Client: The target is Colicin-E5 Imm protein from Alteromonadales, possibly a single domain of it.

Target sequence: MLDRNFLYSDATEFFTNQGNNIMKLTPAAAIEVCRRSTDLNYIVSRVEGGIWHNPGFEMRLDCIWDRGIVCNGKQLSACEEAIRFIENESEEHSAFIISLQQIKT

Starting minibinder: MSLVDKIYEVLSKLLILVYGEPSFSKESVREYIGDEEDLKSFKYMVKNIIRDVYRQPDYSEEERKKIVELAEEALKLFEEAEEELRRRQ

Backbone model:
Amino acid sequence: MLDRNFLYSDATEFFTNQGNNIMKLTPAAAIEVCRRSTDLNYIVSRVEGGIWHNPGFEMRLDCIWDRGIVCNGKQLSACEEAIRFIENESEEHSAFIISLQQIKT
Amino acid sequence: MSLVDKIYEVLSKLLILVYGEPSFSKESVREYIGDEEDLKSFKYMVKNIIRDVYRQPDYSEEERKKIVELAEEALKLFEEAEEELRRRQ
Repeated sequence: MLDRNFLYSDATEFFTNQGNNIMKLTPAAAIEVCRRSTDLNYIVSRVEGGIWHNPGFEMRLDCIWDRGIVCNGKQLSACEEAIRFIENESEEHSAFIISLQQIKT
Repeated sequence: MSLVDKIYEVLSKLLILVYGEPSFSKESVREYIGDEEDLKSFKYMVKNIIRDVYRQPDYSEEERKKIVELAEEALKLFEEAEEELRRRQ
């Protein structure tokens, strides 16, 4: 069962607890979700970051990465960009929400 | 009630439903609606919530309806903020 008032540190929970676009993840867990998404035929479409106050999520508008729908981008390019964004922002931001889109076969 | 107060109230209710217990301030709202790029980001975030609510099975039908109502109310208030911002230009 997903707890919306919890900061998750295990990327497996994202996939088993329907974490898409809702679960707050530590930077390391968020990066791992991005890595595993390519193997699971997803594209990372959005990363939203903020500060975890233990409890409470303060979303930061200056910490949003969005691939957009315009895309001609490849799955790996989105994954690499998302990971770099999380790494760059993790010094000041402690929680991330990952949105994935499934790639049609 | 000021526009900042209205937006803060609507966002607090919305974000409780979407993210759980929120931790943000009225001062953050004031800062964000006073800057064109931040306001654009606010609108984009709220529009994404509307799109995403039907893709997240964890929401009940009651929650989906309420989320959409609050999000649409927030977008109307953001339009007012954009108009106010333009008058100051």

Consultant: Every structure and every effect on binding discussed here is a computed prediction, not a measurement.

Client: What does p.Asn48Leu do to the binder?

Consultant: It is predicted to destabilize the complex, so the parent sequence stays. Asn48, in the binder's third helix, rests against target Arg46. With leucine, the model finds no convincing placement for the binder. A polar amide may suit that charged neighbor better than a hydrocarbon does.

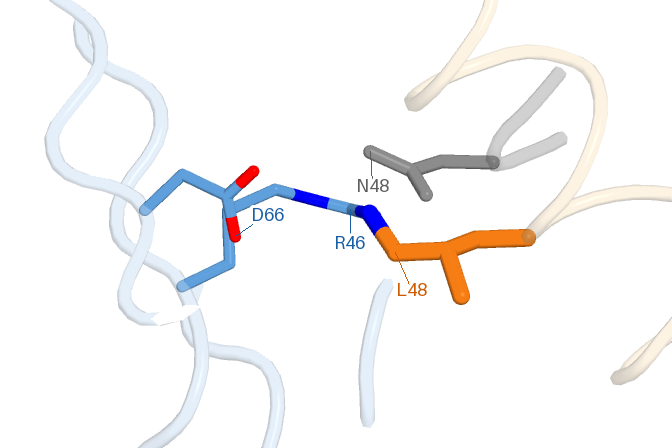
The p.Asn48Leu swap near target Arg46 and Asp66, with the old side chain gray, the new one orange and target residues blue. The close-ups each come from a single predicted structure, whose polar contacts are dashed; only those that persist from model to model count as bonds in the text.

Client: What about p.Arg51Gln/p.Ala74Leu?

Consultant: This variant ranks better and becomes the parent sequence. Binder Arg51, in the third helix, puts a positive charge near target Arg46, while the neutral glutamine makes no lasting contact. Position 74, in the fourth helix, stays off the target with either residue. Relief of repulsion is a plausible explanation, but neither swap is tested alone.

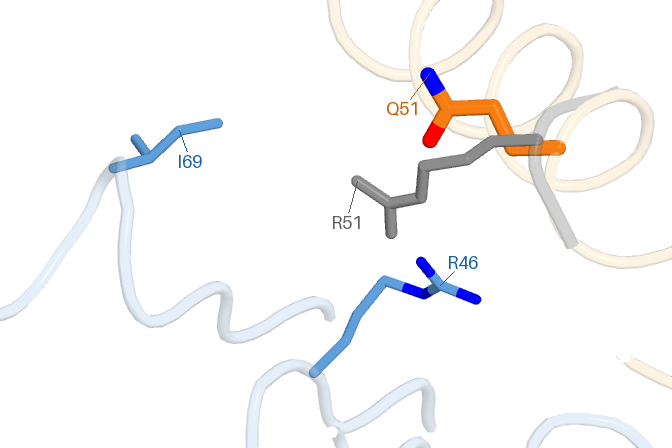
The p.Arg51Gln swap with target Arg46 and Ile69.

Client: And p.Tyr32Lys/p.Asp58Gly?

Consultant: The pair ranks far worse and is dropped. Tyr32, in the binder's second helix, hydrogen-bonds to target Arg60 and lies against Leu61. Binder Asp58, in a loop, touches target Leu2 and holds Arg4 by a salt bridge and a backbone hydrogen bond. The variant has no reliable docked arrangement. Lysine might repel Arg60 and glycine might loosen the loop, but their effects cannot be separated.

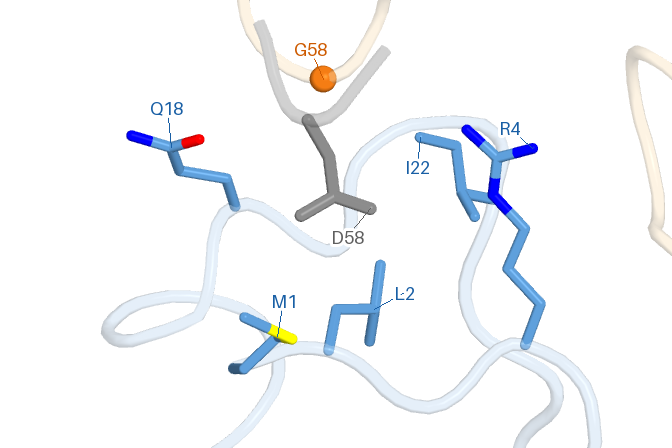
The p.Asp58Gly swap with target Met1, Leu2, Arg4, Gln18 and Ile22.

Client: How does p.Leu15Met fare?

Consultant: It is predicted to stabilize the complex and is carried forward. Leu15, in the binder's first helix, only grazes target Met59, and methionine has no persistent contact, so the direct contacts don't explain the gain. Nearby, binder Tyr19 trades target Phe57 for Ile22, and binder Glu21 exchanges a hydrogen bond to target Asn5 for bonds to Lys24 and the Phe57 backbone. The effect may be indirect.

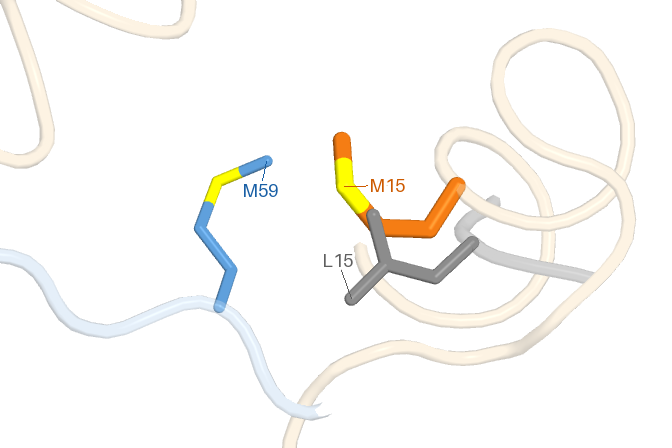
The p.Leu15Met swap with target Met59.

Client: What happens with p.Phe42Met/p.Gln56Asp?

Consultant: A large destabilization is predicted, and the parent sequence stands. In the binder's third helix, methionine meets target Leu61 as Phe42 does. Binder Gln56, in a loop, hydrogen-bonds to the backbone of target Gln18 and Asn20 and leans on Ile22, whereas aspartate merely brushes Asn20 and Asn21. It is shorter and lacks the amide hydrogen donor, which could matter, though either swap may be responsible.

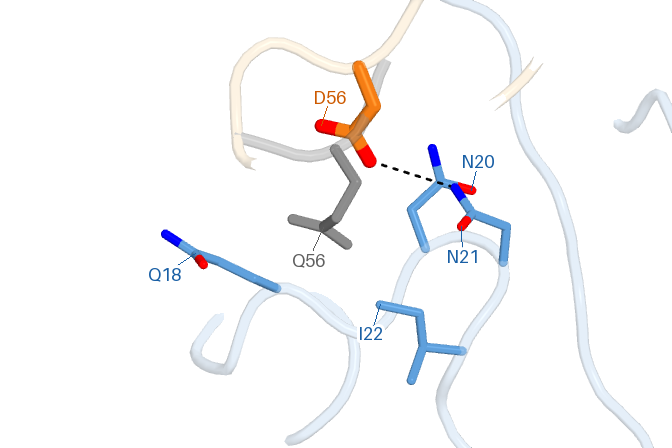
The p.Gln56Asp swap with target Gln18, Asn20, Asn21 and Ile22.

Client: What does p.Ser23Tyr do?

Consultant: It ranks far worse. Ser23, in the loop after the binder's first helix, pairs backbone to backbone with target Met59. Tyrosine reaches target Phe57 and Met59 and hydrogen-bonds to Lys24, but the backbone pairing disappears, as does binder Glu21's salt bridge to Lys24. The ring seems to disrupt more than it adds.

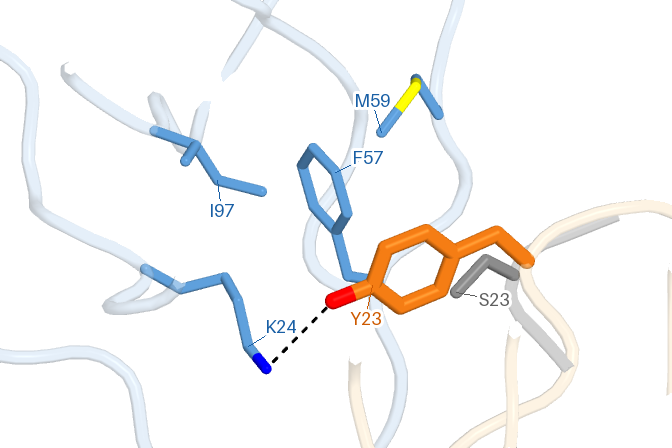
The p.Ser23Tyr swap with target Lys24, Phe57, Met59 and Ile97.

Client: And p.Gly20Asp, in the same loop?

Consultant: The swap is predicted to destabilize the complex. Binder Gly20 sits lightly against target Arg4 and Asn5. Aspartate contacts Arg4 but forms no salt bridge. The loop may need a backbone shape that glycine adopts more easily.

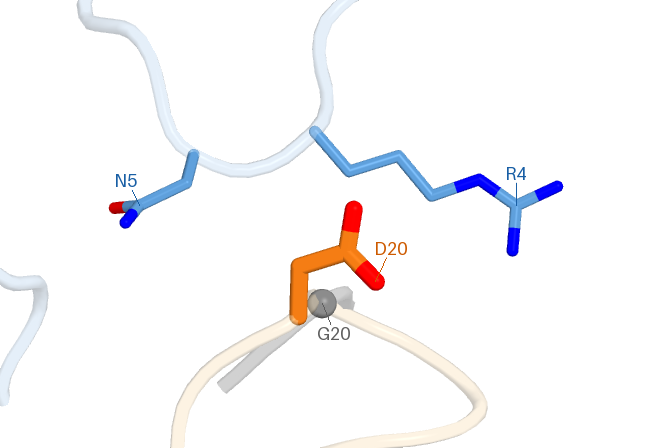
The p.Gly20Asp swap with target Arg4 and Asn5.

Client: How about p.Phe42Leu?

Consultant: That ranks worse than the parent sequence. Leucine still meets target Leu61, and binder Glu63 gains a salt bridge to target Arg4. However, binder Tyr32 loses its hydrogen bond to target Arg60, and binder Glu21 its bridge to target Lys24. The larger aromatic ring may help hold the surrounding interface in position.

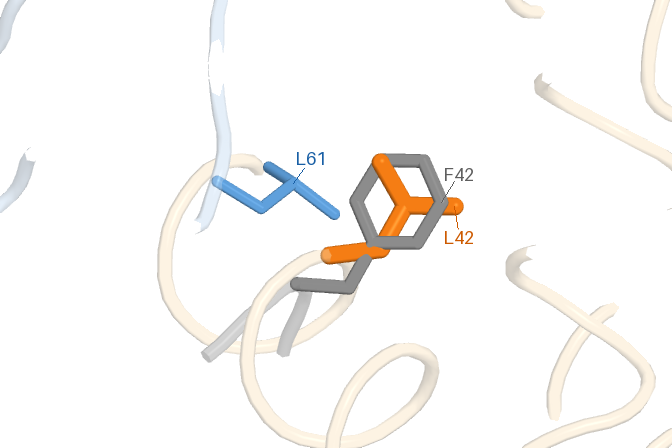
The p.Phe42Leu swap with target Leu61.

Client: What comes of p.Ser23Leu/p.Gln56Asp?

Consultant: Together they are predicted to destabilize the complex greatly. Binder Leu23 keeps the backbone pairing with target Met59 and adds contact with Phe57, but binder Asp56 has none of glutamine's contacts. The binder shifts, and its Leu17 and Tyr19 lose their backbone hydrogen bonds to target Arg4 and Lys24, respectively. Both variants containing Asp56 fare badly, though neither isolates it.

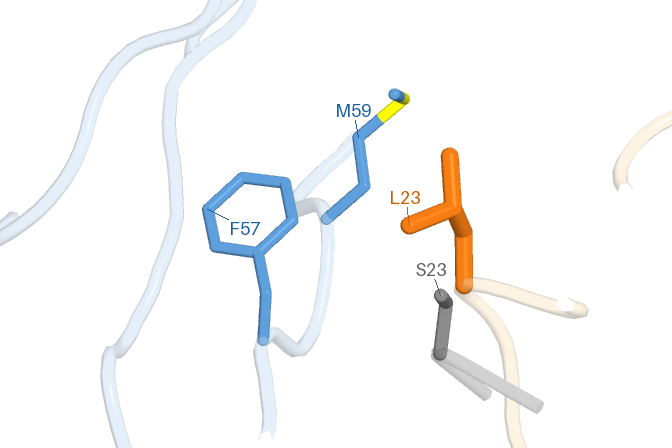
The p.Ser23Leu swap with target Phe57 and Met59.

Client: And p.Tyr19Met/p.Glu21Met?

Consultant: This variant ranks far worse. Tyr19, at the end of the binder's first helix, nestles against target Ile22, Met59 and Ile97. Methionine keeps only Ile97 and the backbone bond to Lys24. In the adjoining loop, binder Met21 touches target Asn5, Trp52, Gly56 and Phe57, but gives up glutamate's salt bridge to Lys24 and hydrogen bond to the Phe57 backbone. Losing the ring, the charge or both could account for the result.

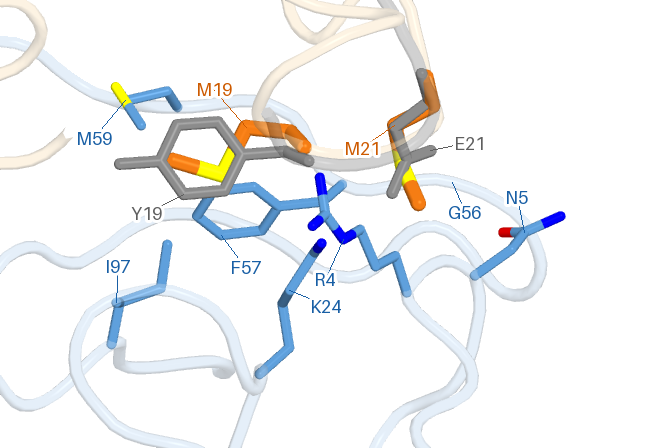
The p.Tyr19Met/p.Glu21Met swaps with target Arg4, Asn5, Lys24, Gly56, Phe57, Met59 and Ile97.

Client: What is the prediction for p.Ser23Phe?

Consultant: It destabilizes the modelled complex by a wide margin. Phenylalanine lies against target Phe57, Met59 and Ile97, but serine's backbone pairing is gone, and binder Tyr19 and Gln56 both leave target Ile22. As with tyrosine, bulk here appears to disturb the fit despite the hydrophobic surface available.

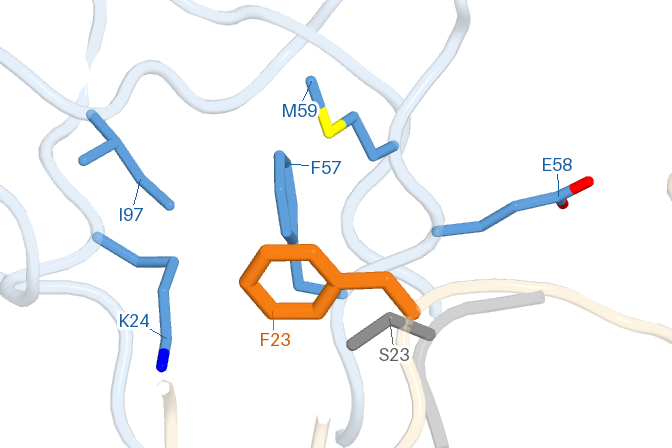
The p.Ser23Phe swap with target Lys24, Phe57, Glu58, Met59 and Ile97.

Client: What about p.Asp52Gln?

Consultant: It ranks worse. Asp52, in the binder's third helix, touches target Asn21 and forms a salt bridge with Arg46. Glutamine adds a hydrogen bond to Asn21 but cannot supply the charge, which suggests the salt bridge is worth more.

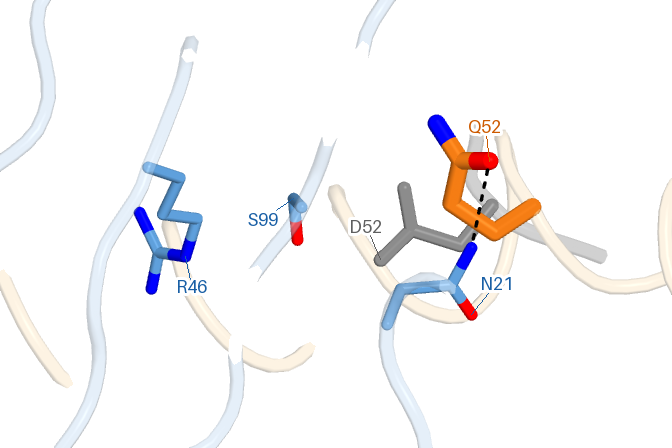
The p.Asp52Gln swap with target Asn21, Arg46 and Ser99.

Client: How does p.Asp58His do?

Consultant: Histidine is predicted to stabilize the complex, and this variant becomes the parent sequence. By this stage, binder Asp58 only rests against target Gln18. Histidine contacts target Leu2 and Ile22 and hydrogen-bonds to the backbone of Asn17 and Gln18, while binder Gln56 trades its bond to Gln18 for one to target Asn21. A ring that can also donate hydrogen bonds probably suits this mix of hydrophobic side chains and exposed backbone.

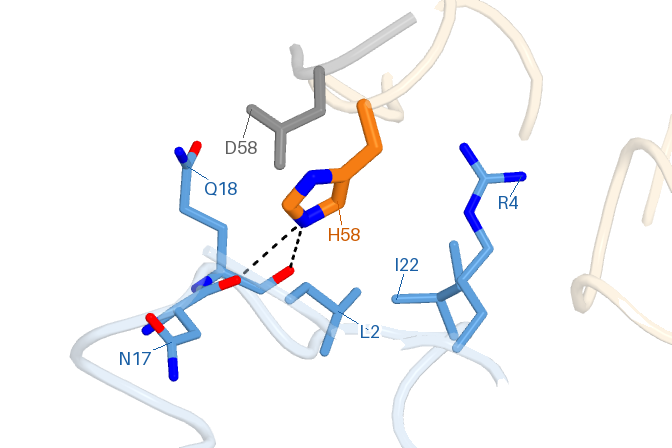
The p.Asp58His swap with target Leu2, Arg4, Asn17, Gln18 and Ile22.

Client: And p.Gly20Tyr?

Consultant: It ranks far worse. In the current parent sequence, Gly20 makes a backbone hydrogen bond to target Asn5. Tyrosine loses it and lies against Arg4, while binder Tyr19 lets go of target Ile22 and Lys24. A large side chain probably distorts this stretch.

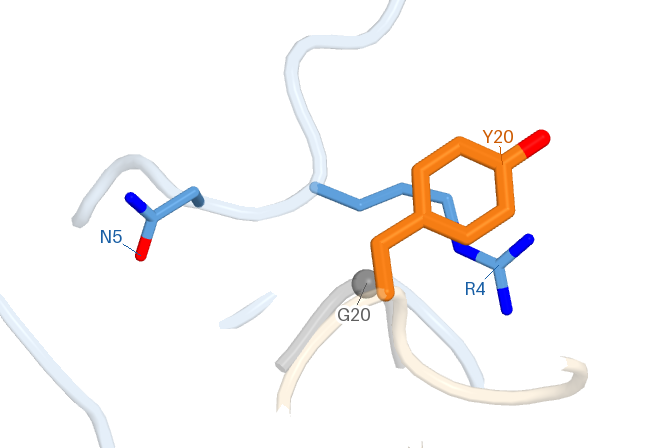
The p.Gly20Tyr swap with target Arg4 and Asn5.

Client: What does p.Gly20Glu give?

Consultant: The prediction is a less stable complex. Glutamate forms a salt bridge with target Arg4, but it also approaches the like-charged Asp3, and the backbone bond to Asn5 is lost. Since aspartate, tyrosine and glutamate all rank below glycine, the shared problem may be having a side chain at all.

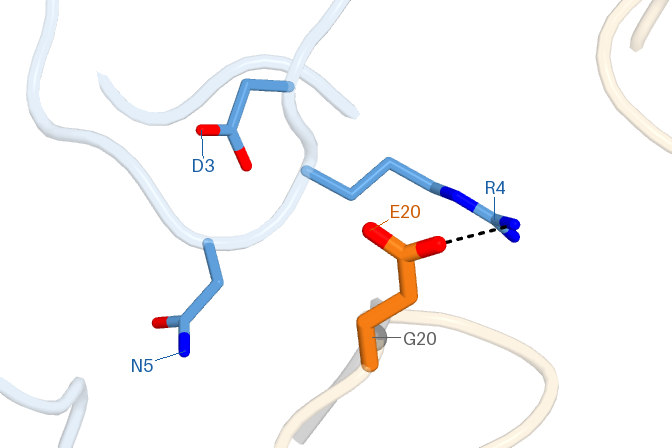
The p.Gly20Glu swap with target Asp3, Arg4 and Asn5.

Client: How about p.Phe42Val?

Consultant: Valine ranks far worse. It still touches target Leu61, but binder Tyr19 loses target Ile22, and binder Glu21 rearranges and loses its bridge to target Lys24. The drop is larger than with leucine, consistent with a need for bulk at this position.

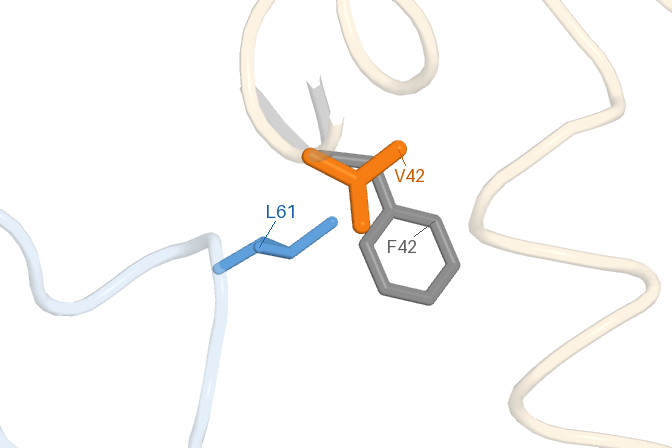
The p.Phe42Val swap with target Leu61.

Client: And p.Gln56Leu?

Consultant: It is predicted to destabilize the complex. Binder Gln56 hydrogen-bonds to target Asn21 and the Asn20 backbone and touches Ile22, whereas leucine only rests against Asn21. Binder His58 also loses target Leu2 and Asn17, and new hydrogen bonds elsewhere do not appear to compensate. The site seems to favor a long side chain that donates hydrogen bonds, which would also fit the aspartate variants.

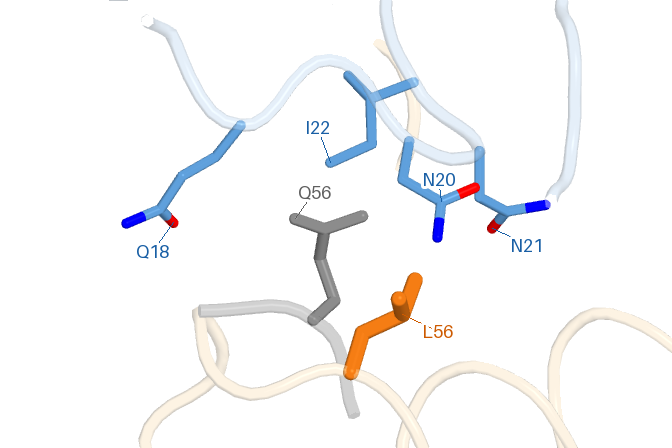
The p.Gln56Leu swap with target Gln18, Asn20, Asn21 and Ile22.

Client: Which design ranks best overall?

Consultant: The one carrying p.Leu15Met/p.Arg51Gln/p.Asp58His/p.Ala74Leu. It ranks far better than the start, and its interface is predicted with confidence.

Final sequence: MSLVDKIYEVLSKLMILVYGEPSFSKESVREYIGDEEDLKSFKYMVKNIIQDVYRQPHYSEEERKKIVELAEELLKLFEEAEEELRRRQ

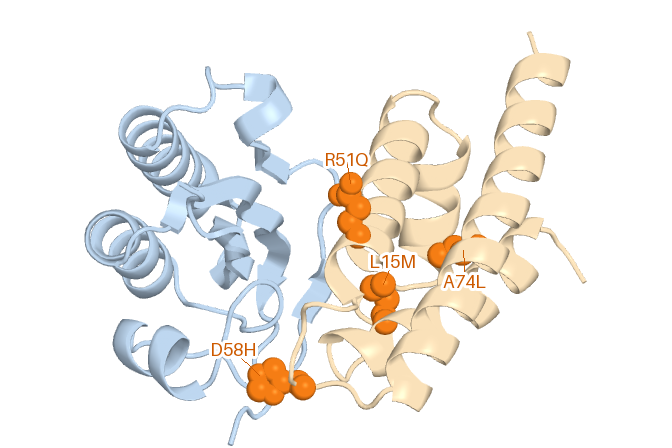
The whole final complex, with the target pale blue, the binder pale orange and side chains that differ from the start as orange spheres.

Client: So what does this target want from a binder?

Consultant: The predictions favor a close-fitting loop after the first helix, with glycine at binder position 20 and small serine at 23, making backbone bonds to target Asn5 and Met59. Binder Tyr19 covers target Ile22, Met59 and Ile97, and binder Glu21 pairs with target Lys24, although these are only changed together. Target Leu61 is best served by a large aromatic at binder position 42. Binder Tyr32 also lies there and bonds to target Arg60, but is never tested alone.

Near target Arg46, the predictions favor polar Asn48 and acidic Asp52 in the binder, and possibly no positive charge at 51. Along target residues 17 to 22, they favor the hydrogen donors Gln56 and His58. Binder Met15 is also preferred, for unclear reasons.

The things to avoid in the binder are side chains at 20, bulk at 23, smaller residues at 42, leucine at 48 or 56, and loss of the charge at 52. In these models, extra hydrophobic contact does not pay when it costs an established hydrogen bond or salt bridge.